# Side-chain changes in an antibody Fv against an HTH hxlR-type domain-containing protein

The target was a bacterial HTH hxlR-type domain-containing protein.

Target sequence: MARSRFGEPAGEQIEVCPVTQTQDIIAGKWKIIILWNLSTQTRRFNELQRLLPNISKGILTRQLRELEEDQMVHREVYKEVPPKVEYSLTPLGQSFIPILQSMGEWSKKNLVSK

Starting Fv, with the heavy and light chains each numbered sequentially: VH: EVQLQESGAELMKPGASVKISCKATGYTFTKYSMEWIKQRPGHSLEWIGEILIKFGLTYYNEKVKGKVTFTADASSNTAYMQLSSLTSEDSAVYYCARLPYAPAYWGQGTTLTVSS VL: DIELTQSPATLSVTPGDSVSLSCRASQSVNKLLHWYQQKSHESPRLLIKYASESVSGIPSRFSGSGSGTDFTLSINSVETEDFGVYFCQQRYLISGTFGGGTKLDIK

The two are predicted to dock like this:
């Protein structure tokens, strides 16, 4: 889960900062966008790829695996022929959406109007 | 195939403590969070909280401050909820659940009765 | 804390009627609202997720709509096995608050 960035932590090191723990979970270009696109419905891999222009299959696979390992995203495999694989937000992942909404509001106020 | 099996009914005196168990079978226990939900007779469902089993992180409803403790034992695939300082207001059915995952699963419920 | 207000508290209908059950949130929960059915002496079961996404194994007469603060569960042509209590749950905040429930009685 939380990953030290400085190798040899001591005393009041950066890893005690709650924001750094969040950064470790959502770091990367695509994780925030993946979480947002899962906030309205369960989606399959190819649907997510179409919603995220320019993401390669390899990158999307890795981003989803990391989100699953951090319990933000759930991957469900249905035993049918052919197998159906779906992605959805876990309860923890769902609870992050208000933060993403706040990030969007900040951007609308400070970046887009310029 | 997936099953959440809760411990049996409990009859307790005020001031005591109780520990309710929820044994999970048919899936990878640490892959999912586990929630606990209270329902008094004739009342709505009340979210007590959840445990992220992989990380041991717990989240509690503000209204149960100091009353409830969640633990889990990955070796036995069992989650636990301990209630302390019992009062008659704690008399309810308590569910463990795996929500809102698809599919979603609920335990059968544990009836707790607190009376003198 | 987000409060969910369900109305009506009780609804009595004849089999074959179509009904709508309301869930209103005290603040926006986007589409992070889920519906459950609880029959007498049973554990609840998930009916609708993400306000409107169908759940496998649930009859198609159940559907959901809404976003933000106002949500509706619709049952087209109620059947006798549909009576029970219906609950909404929000997952927008870390707490998973439930509404007070709507009891569906069959006349």
């Amino acid at each position: 889960m939380a990953r030290s960035r400085f190798g040899e932590p001591a005393g009041e090191q950066i890893e005690v900062c709650p924001v750094t723990q969040t950064q470790d979970i959502i770091a990367g270009k695509w994780k925030i966008i993946i979480l947002w696109n899962l906030s309205t419905q369960t989606r399959r891999f190819n649907e997510l790829q179409r919603l995220l222009p320019n993401i390669s299959k390899g990158i999307l696979t890795r981003q989803l695996r990391e989100l699953e390992e951090d319990q933000m995203v759930h991957r469900e495999v249905y035993k049918e022929v052919p197998p159906k694989v779906e992605y959805s937000l876990t309860p923890l992942g769902q609870s992050f959406i208000p933060i993403l909404q706040s990030m969007g509001e900040w951007s609308k106020k400070n970046l887009v109007s310029k | 195939e997936v099953q959440l099996q809760e411990s049996g009914a409990e009859l307790m005196k005020p001031g005591a403590s109780v520990k309710i168990s929820c044994k999970a079978t048919g899936y990878t226990f640490t892959k999912y969070s586990m929630e606990w939900i209270k329902q008094r007779p004739g009342h709505s469902l009340e979210w007590i909280g959840e445990i992220l089993i992989k990380f041991g992180l717990t989240y509690y409803n503000e209204k149960v401050k100091g009353k409830v403790t969640f633990t889990a034992d990955a070796s036995s695939n069992t989650a636990y909820m301990q209630l302390s300082s019992l009062t008659s207001e704690d008399s309810a059915v308590y569910y463990c659940a795996r929500l809102p995952y698809a599919p979603a699963y609920w335990g059968q419920g544990t009836t707790l009765t607190v009376s003198s | 804390d987000i409060e969910l207000t369900q109305s009506p508290a009780t609804l009595s209908v004849t089999p074959g009627d179509s009904v709508s059950l309301s869930c209103r949130a005290s603040q926006s929960v986007n589409k992070l609202l889920h519906w459950y059915q609880q029959k007498s002496h049973e554990s609840p079961r998930l009916l609708i997720k993400y306000a409107s996404e169908s759940v496998s194994g649930i009859p198609s007469r159940f559907s959901g709509s809404g976003s933000g603060t106002d949500f509706t569960l619709s049952i087209n042509s109620v059947e006798t096995e549909d009576f029970g209590v219906y609950f909404c749950q929000q997952r927008y905040l870390i707490s998973g608050t439930f509404g007070g429930g709507t009891k569906l009685d069959i006349k």

All structures and effects on binding were computed predictions rather than measurements.

## Design 1: light p.Tyr92Leu

Light p.Tyr92Leu was predicted to destabilize the complex severely. In the starting Fv, this CDR-L3 tyrosine lay against target Pro98 and hydrogen-bonded to target Gln101. The variant could not be placed reliably on the target. Leucine is hydrophobic but has neither a flat ring nor a hydroxyl, suggesting that one or both features mattered.

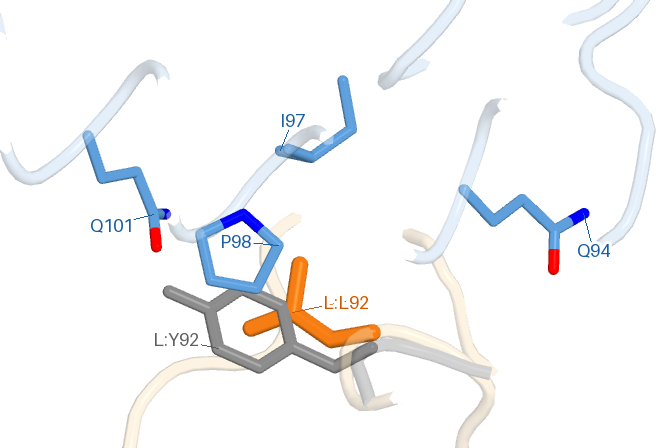
Light p.Tyr92Leu, with the old side chain in gray, the new one in orange and target Gln94, Ile97, Pro98 and Gln101 in blue. The close-ups each come from a single predicted structure, whose polar contacts are dashed; some don't hold up in repeat predictions, and the text doesn't count them.

## Design 2: light p.Glu53Gln + p.Tyr92Asn

The calculation strongly disfavored light p.Glu53Gln + p.Tyr92Asn. In CDR-L2, light Glu53 had rested against target Gln41 and Thr42, hydrogen-bonding to the latter's backbone and side chain. Glutamine removed its charge, while asparagine at light position 92 removed the ring beside target Pro98. No dependable binding arrangement emerged, and this design could not separate the two effects.

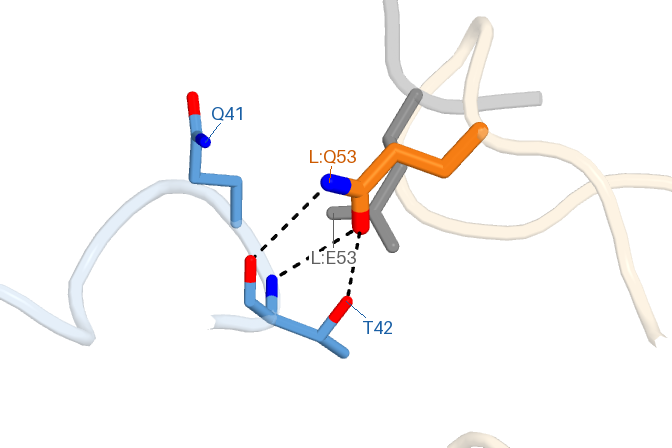
Light p.Glu53Gln beside target Gln41 and Thr42.

## Design 3: heavy p.Tyr59Phe

With heavy p.Tyr59Phe, the Fv was predicted to bind far worse. This CDR-H2 tyrosine had only grazed target Leu92, and phenylalanine lacks just its hydroxyl, yet the variant's placement became uncertain. So marginal a contact did not explain the loss.

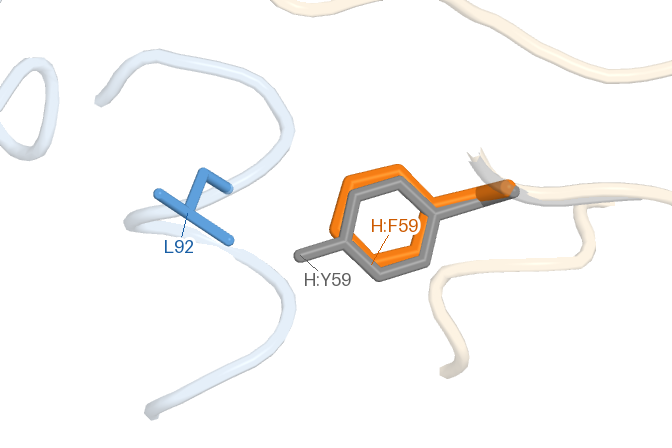
Heavy p.Tyr59Phe, superimposed on the parent complex near target Leu92.

## Design 4: light p.Ile94Trp

Light p.Ile94Trp was strongly disfavored by the calculation. The CDR-L3 isoleucine had sat against Ser95 in a target helix. The much larger indole may not have fitted there, although the modelled complex was too uncertain to establish a clash. The starting Fv remained the parent sequence.

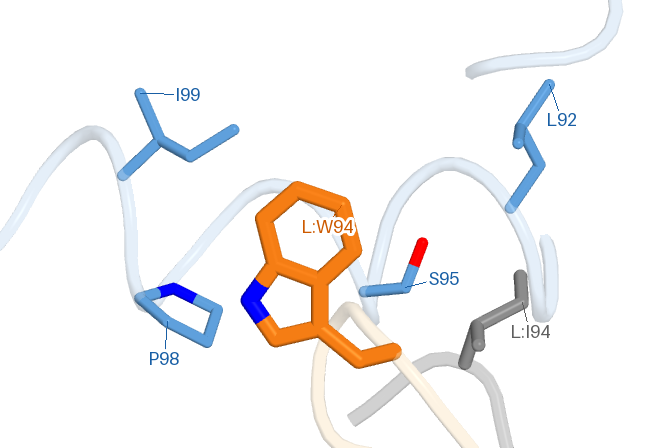
Light p.Ile94Trp, overlaid on the parent complex with target Leu92, Ser95, Pro98 and Ile99.

## Design 5: light p.Asn30Trp

Light p.Asn30Trp was predicted to stabilize the complex. The CDR-L1 asparagine had hydrogen-bonded to target Gln101. Tryptophan instead lay across target Trp36, Ser39 and Thr40 and hydrogen-bonded to Ser39. Its broad ring system, which also carries a hydrogen-bond donor, plausibly suited this partly aromatic, partly polar patch.

Elsewhere, heavy Pro103 met target Glu76, light Tyr50 gained a hydrogen bond to the backbone of target Leu38, and light Tyr92 settled against target Gln101. Heavy Tyr32 lost its hydrogen bond to target Glu76. This design became the parent sequence.

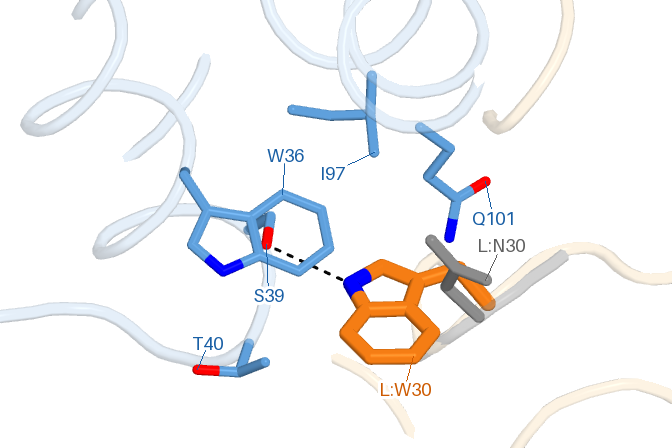
Light p.Asn30Trp with target Trp36, Ser39, Thr40, Ile97 and Gln101.

## Design 6: heavy p.Tyr101Arg + light p.Arg91Gly

Heavy p.Tyr101Arg + light p.Arg91Gly was predicted to bind much worse than the new parent sequence. Heavy Tyr101 in CDR-H3 had contacted target His74, Thr90 and Pro91, and light Arg91 in CDR-L3 had contacted target Pro91 and Gln94. The variant had no well-defined placement. Exchanging a ring for a charge while deleting a long side chain may have disrupted packing around that proline.

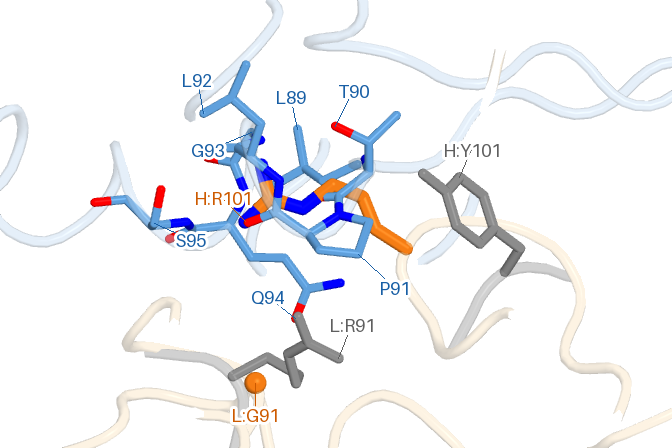
Heavy p.Tyr101Arg + light p.Arg91Gly, overlaid on the parent complex along target Leu89 through Ser95.

## Design 7: heavy p.Arg98Glu + light p.Glu53Tyr

A large destabilization was predicted for heavy p.Arg98Glu + light p.Glu53Tyr. Heavy Arg98 in CDR-H3 had brushed target Glu76, so reversing its charge may have introduced repulsion. The light-chain change replaced the carboxylate that engaged target Thr42 with a bulky ring. No reliable structure resulted, and either change could have been responsible.

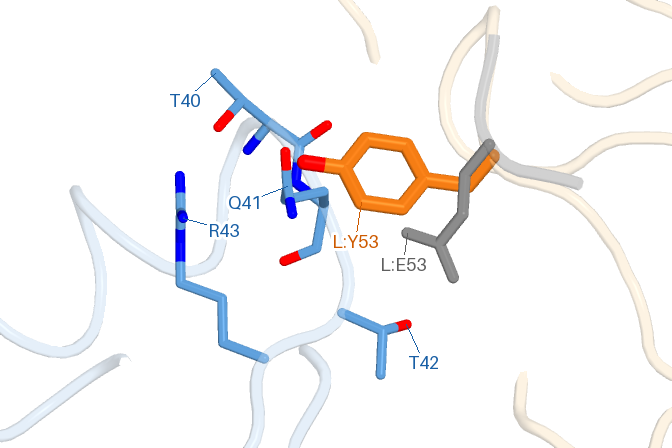
Light p.Glu53Tyr, superimposed on the parent complex beside target Thr40, Gln41, Thr42 and Arg43.

## Design 8: light p.Glu53Ser

Light p.Glu53Ser was disfavored by the calculation. Serine only skimmed target Thr40 and Gln41 and was apparently too short to keep the hydrogen bonds to target Thr42. Also lost were the salt bridge from heavy Lys31 to target Glu68, the contact of heavy Lys54 with target Gln71, and the hydrogen bond from light Tyr50 to the backbone of target Leu38.

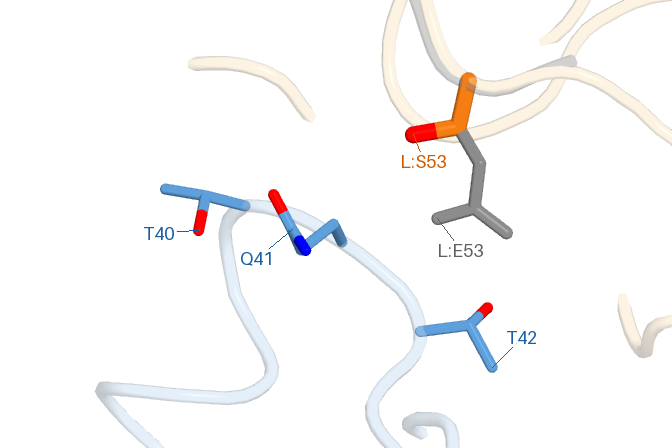
Light p.Glu53Ser next to target Thr40, Gln41 and Thr42.

## Design 9: heavy p.Ser33Lys

The Fv carrying heavy p.Ser33Lys was predicted to bind far worse. The small CDR-H1 serine had made only glancing contact with target Pro91, and the variant found no convincing position on the target. A long, charged side chain may have been difficult to accommodate beside this nonpolar residue.

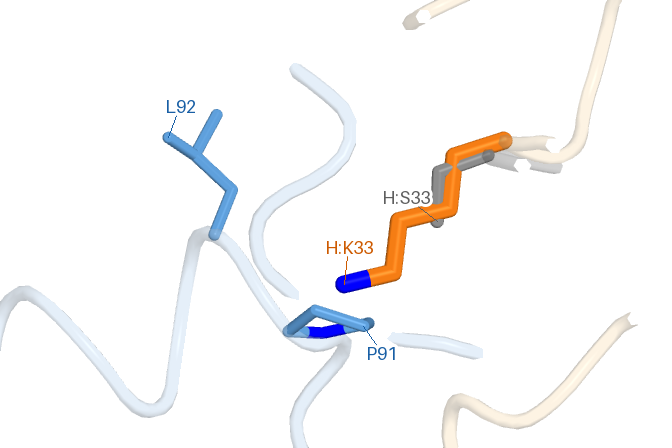
Heavy p.Ser33Lys, overlaid on the parent complex near target Pro91 and Leu92.

## Design 10: light p.Leu32Val

Light p.Leu32Val was predicted to destabilize the complex greatly. This CDR-L1 leucine had nestled against Gln94 and Ile97 on a target helix. Valine's contacts could not be established, but it is shorter and branches closer to the backbone, suggesting that reach and shape mattered beyond hydrophobicity.

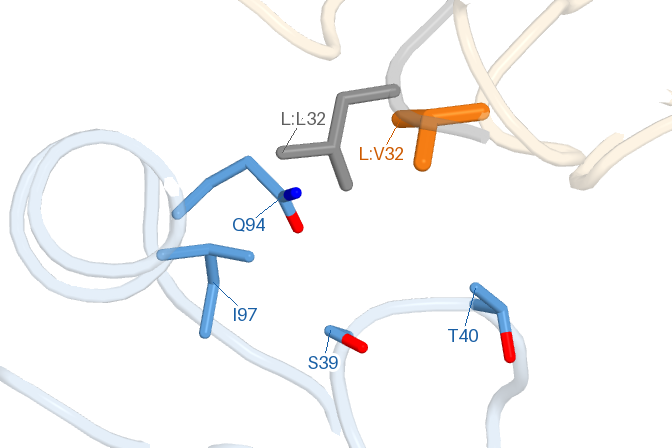
Light p.Leu32Val with target Ser39, Thr40, Gln94 and Ile97.

## Design 11: heavy p.Tyr101Phe

Heavy p.Tyr101Phe left predicted binding essentially unchanged. Phenylalanine kept the tyrosine's contacts with target His74, Thr90 and Pro91, so the hydroxyl appeared dispensable. The backbone of heavy Lys31 lost its hydrogen bond to target Gln71 without evident cost. The change was not carried forward.

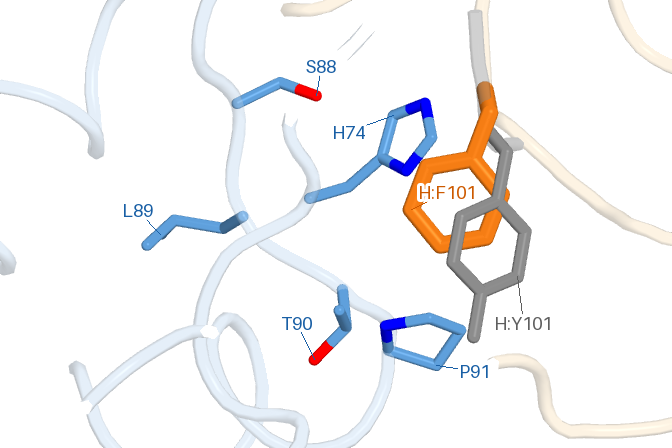
Heavy p.Tyr101Phe with target His74 and Ser88 through Pro91.

## Design 12: light p.Glu53Gln

On its own, light p.Glu53Gln was strongly disfavored by the calculation. Glutamine nearly matches glutamate in size, yet gave no trustworthy complex. Together with the serine result, this suggested that the hydrogen bonds to target Thr42 relied on a carboxylate acceptor. The contacts did not explain why glutamine cost more than serine.

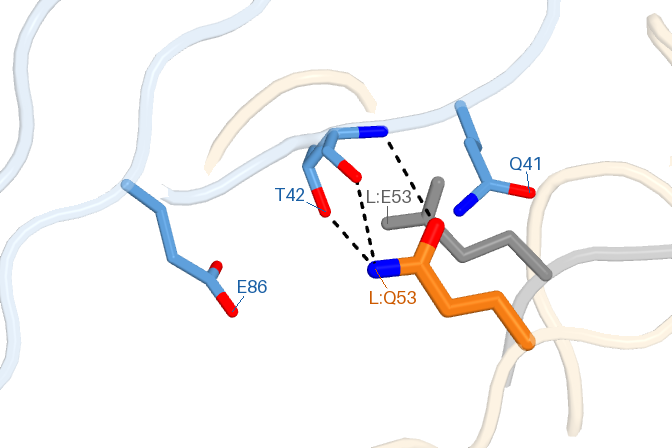
Light p.Glu53Gln with target Gln41, Thr42 and Glu86.

## Design 13: heavy p.Lys54Phe + p.Tyr101Leu

Much worse binding was predicted for heavy p.Lys54Phe + p.Tyr101Leu. In CDR-H2, heavy Lys54 had hydrogen-bonded to the backbone of target Glu69 and leaned on target Gln71. Phenylalanine offered this acidic stretch neither a side-chain donor nor a positive charge, while leucine removed the ring beside target His74 and Pro91. The binding geometry was unresolved, as was each change's share of the loss.

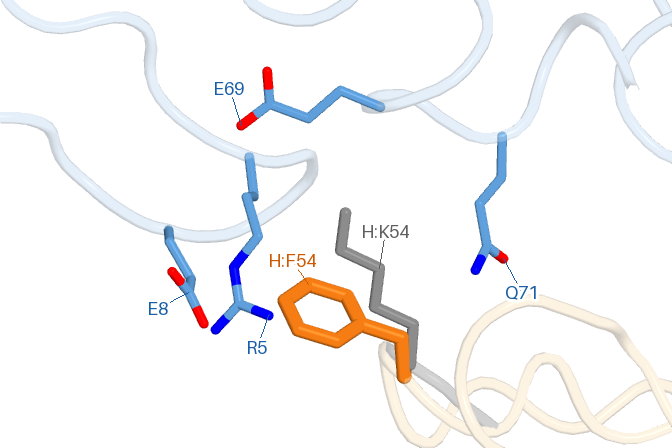
Heavy p.Lys54Phe, superimposed on the parent complex with target Arg5, Glu8, Glu69 and Gln71.

## Design 14: heavy p.Phe55Ser

Heavy p.Phe55Ser was predicted to destabilize the complex sharply. The CDR-H2 phenylalanine had covered target Asp70 and Gln71, whereas the variant could not be positioned with confidence. Serine probably buried too little surface to replace the ring, even against these polar residues.

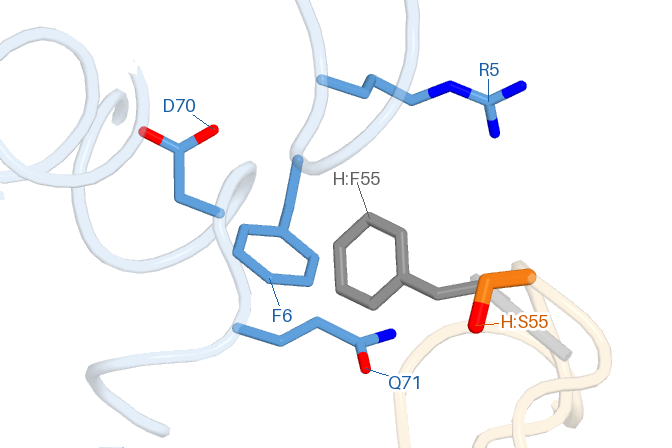
Heavy p.Phe55Ser, overlaid on the parent complex with target Arg5, Phe6, Asp70 and Gln71.

## Design 15: light p.Arg91Leu

The calculation disfavored light p.Arg91Leu by a wide margin. Arginine had extended along target Pro91 and Gln94 without a salt bridge to the target, and leucine yielded no credible arrangement. Arginine's length or polar tip may have been needed, which would also fit the paired glycine change in design 6.

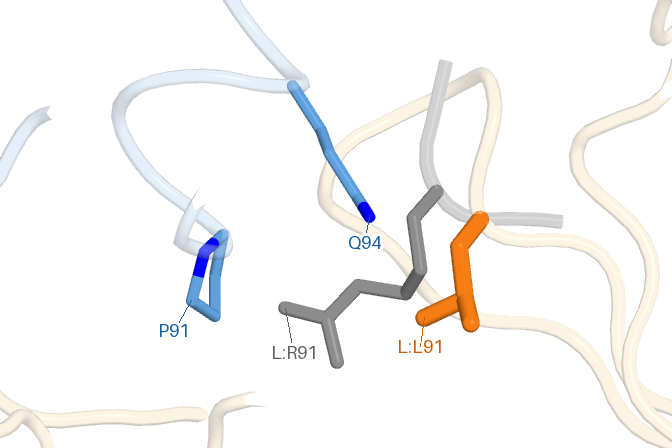
Light p.Arg91Leu beside target Pro91 and Gln94.

## Design 16: heavy p.Tyr32Ile + p.Tyr101Gln

Heavy p.Tyr32Ile + p.Tyr101Gln was predicted to bind better than the parent sequence, and both changes were kept. In CDR-H1, isoleucine preserved the tyrosine's contact with target His74. Heavy Gln101 gave up the packing against target His74, Thr90 and Pro91 and found no consistent partner on the target. Heavy Lys31 also lost its salt bridge to target Glu68, and heavy Lys54 its contact with target Gln71. These losses did not explain the gain, and neither change could be credited alone.

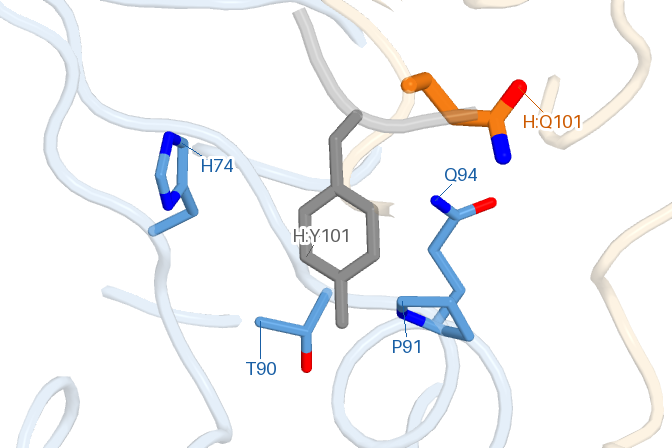
Heavy p.Tyr101Gln with target His74, Thr90, Pro91 and Gln94.

## Light p.Asn30Trp + heavy p.Tyr32Ile + heavy p.Tyr101Gln

Design 16 was the best overall and was predicted to bind far better than the starting Fv. Its interface was modelled with moderate confidence.

Final sequence: VH: EVQLQESGAELMKPGASVKISCKATGYTFTKISMEWIKQRPGHSLEWIGEILIKFGLTYYNEKVKGKVTFTADASSNTAYMQLSSLTSEDSAVYYCARLPQAPAYWGQGTTLTVSS VL: DIELTQSPATLSVTPGDSVSLSCRASQSVWKLLHWYQQKSHESPRLLIKYASESVSGIPSRFSGSGSGTDFTLSINSVETEDFGVYFCQQRYLISGTFGGGTKLDIK

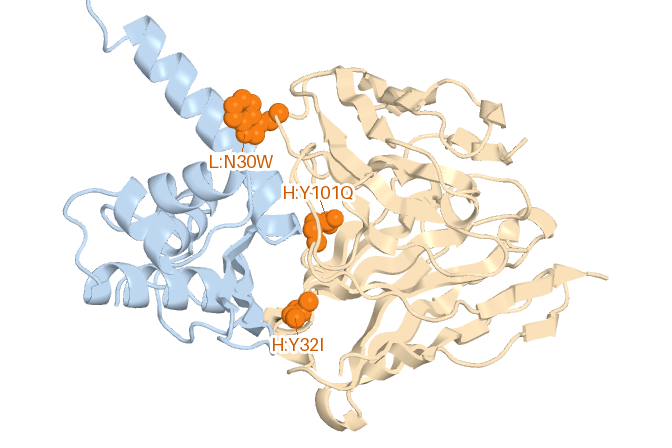
The whole final complex, with the target in pale blue, the Fv in pale orange, and light Trp30, heavy Ile32 and heavy Gln101 as orange spheres.

The predictions favored extensive light-chain contact with the target from Trp36 to Thr42. Tryptophan at light position 30, the only change that helped in isolation, combined broad packing with hydrogen bonding. At light position 53, glutamate was preferred to glutamine or serine opposite target Thr42. Light Lys49 and Tyr50 also hydrogen-bonded to this segment but were never varied.

From target Pro91 to Gln101, the calculation favored the existing light-chain shapes: leucine's reach at position 32, a long arginine at 91, an aromatic tyrosine at 92 and a compact isoleucine at 94.

On the heavy chain, it favored a ring at position 55 against target Asp70 and Gln71, a small residue at 33 and, for unclear reasons, tyrosine at 59. Heavy Lys54 and Arg98 faced acidic target residues, with Arg98 forming a salt bridge to target Glu76 in the final model, but support for these charges came only from paired changes. Heavy position 101 did not need its hydroxyl, or even a ring when glutamine there accompanied heavy Ile32.

Overall, the predictions argued against shortening the side chains at light 32, 91 and 92 or heavy 55, adding bulk at light 94 or heavy 33, and removing the carboxylate of light Glu53.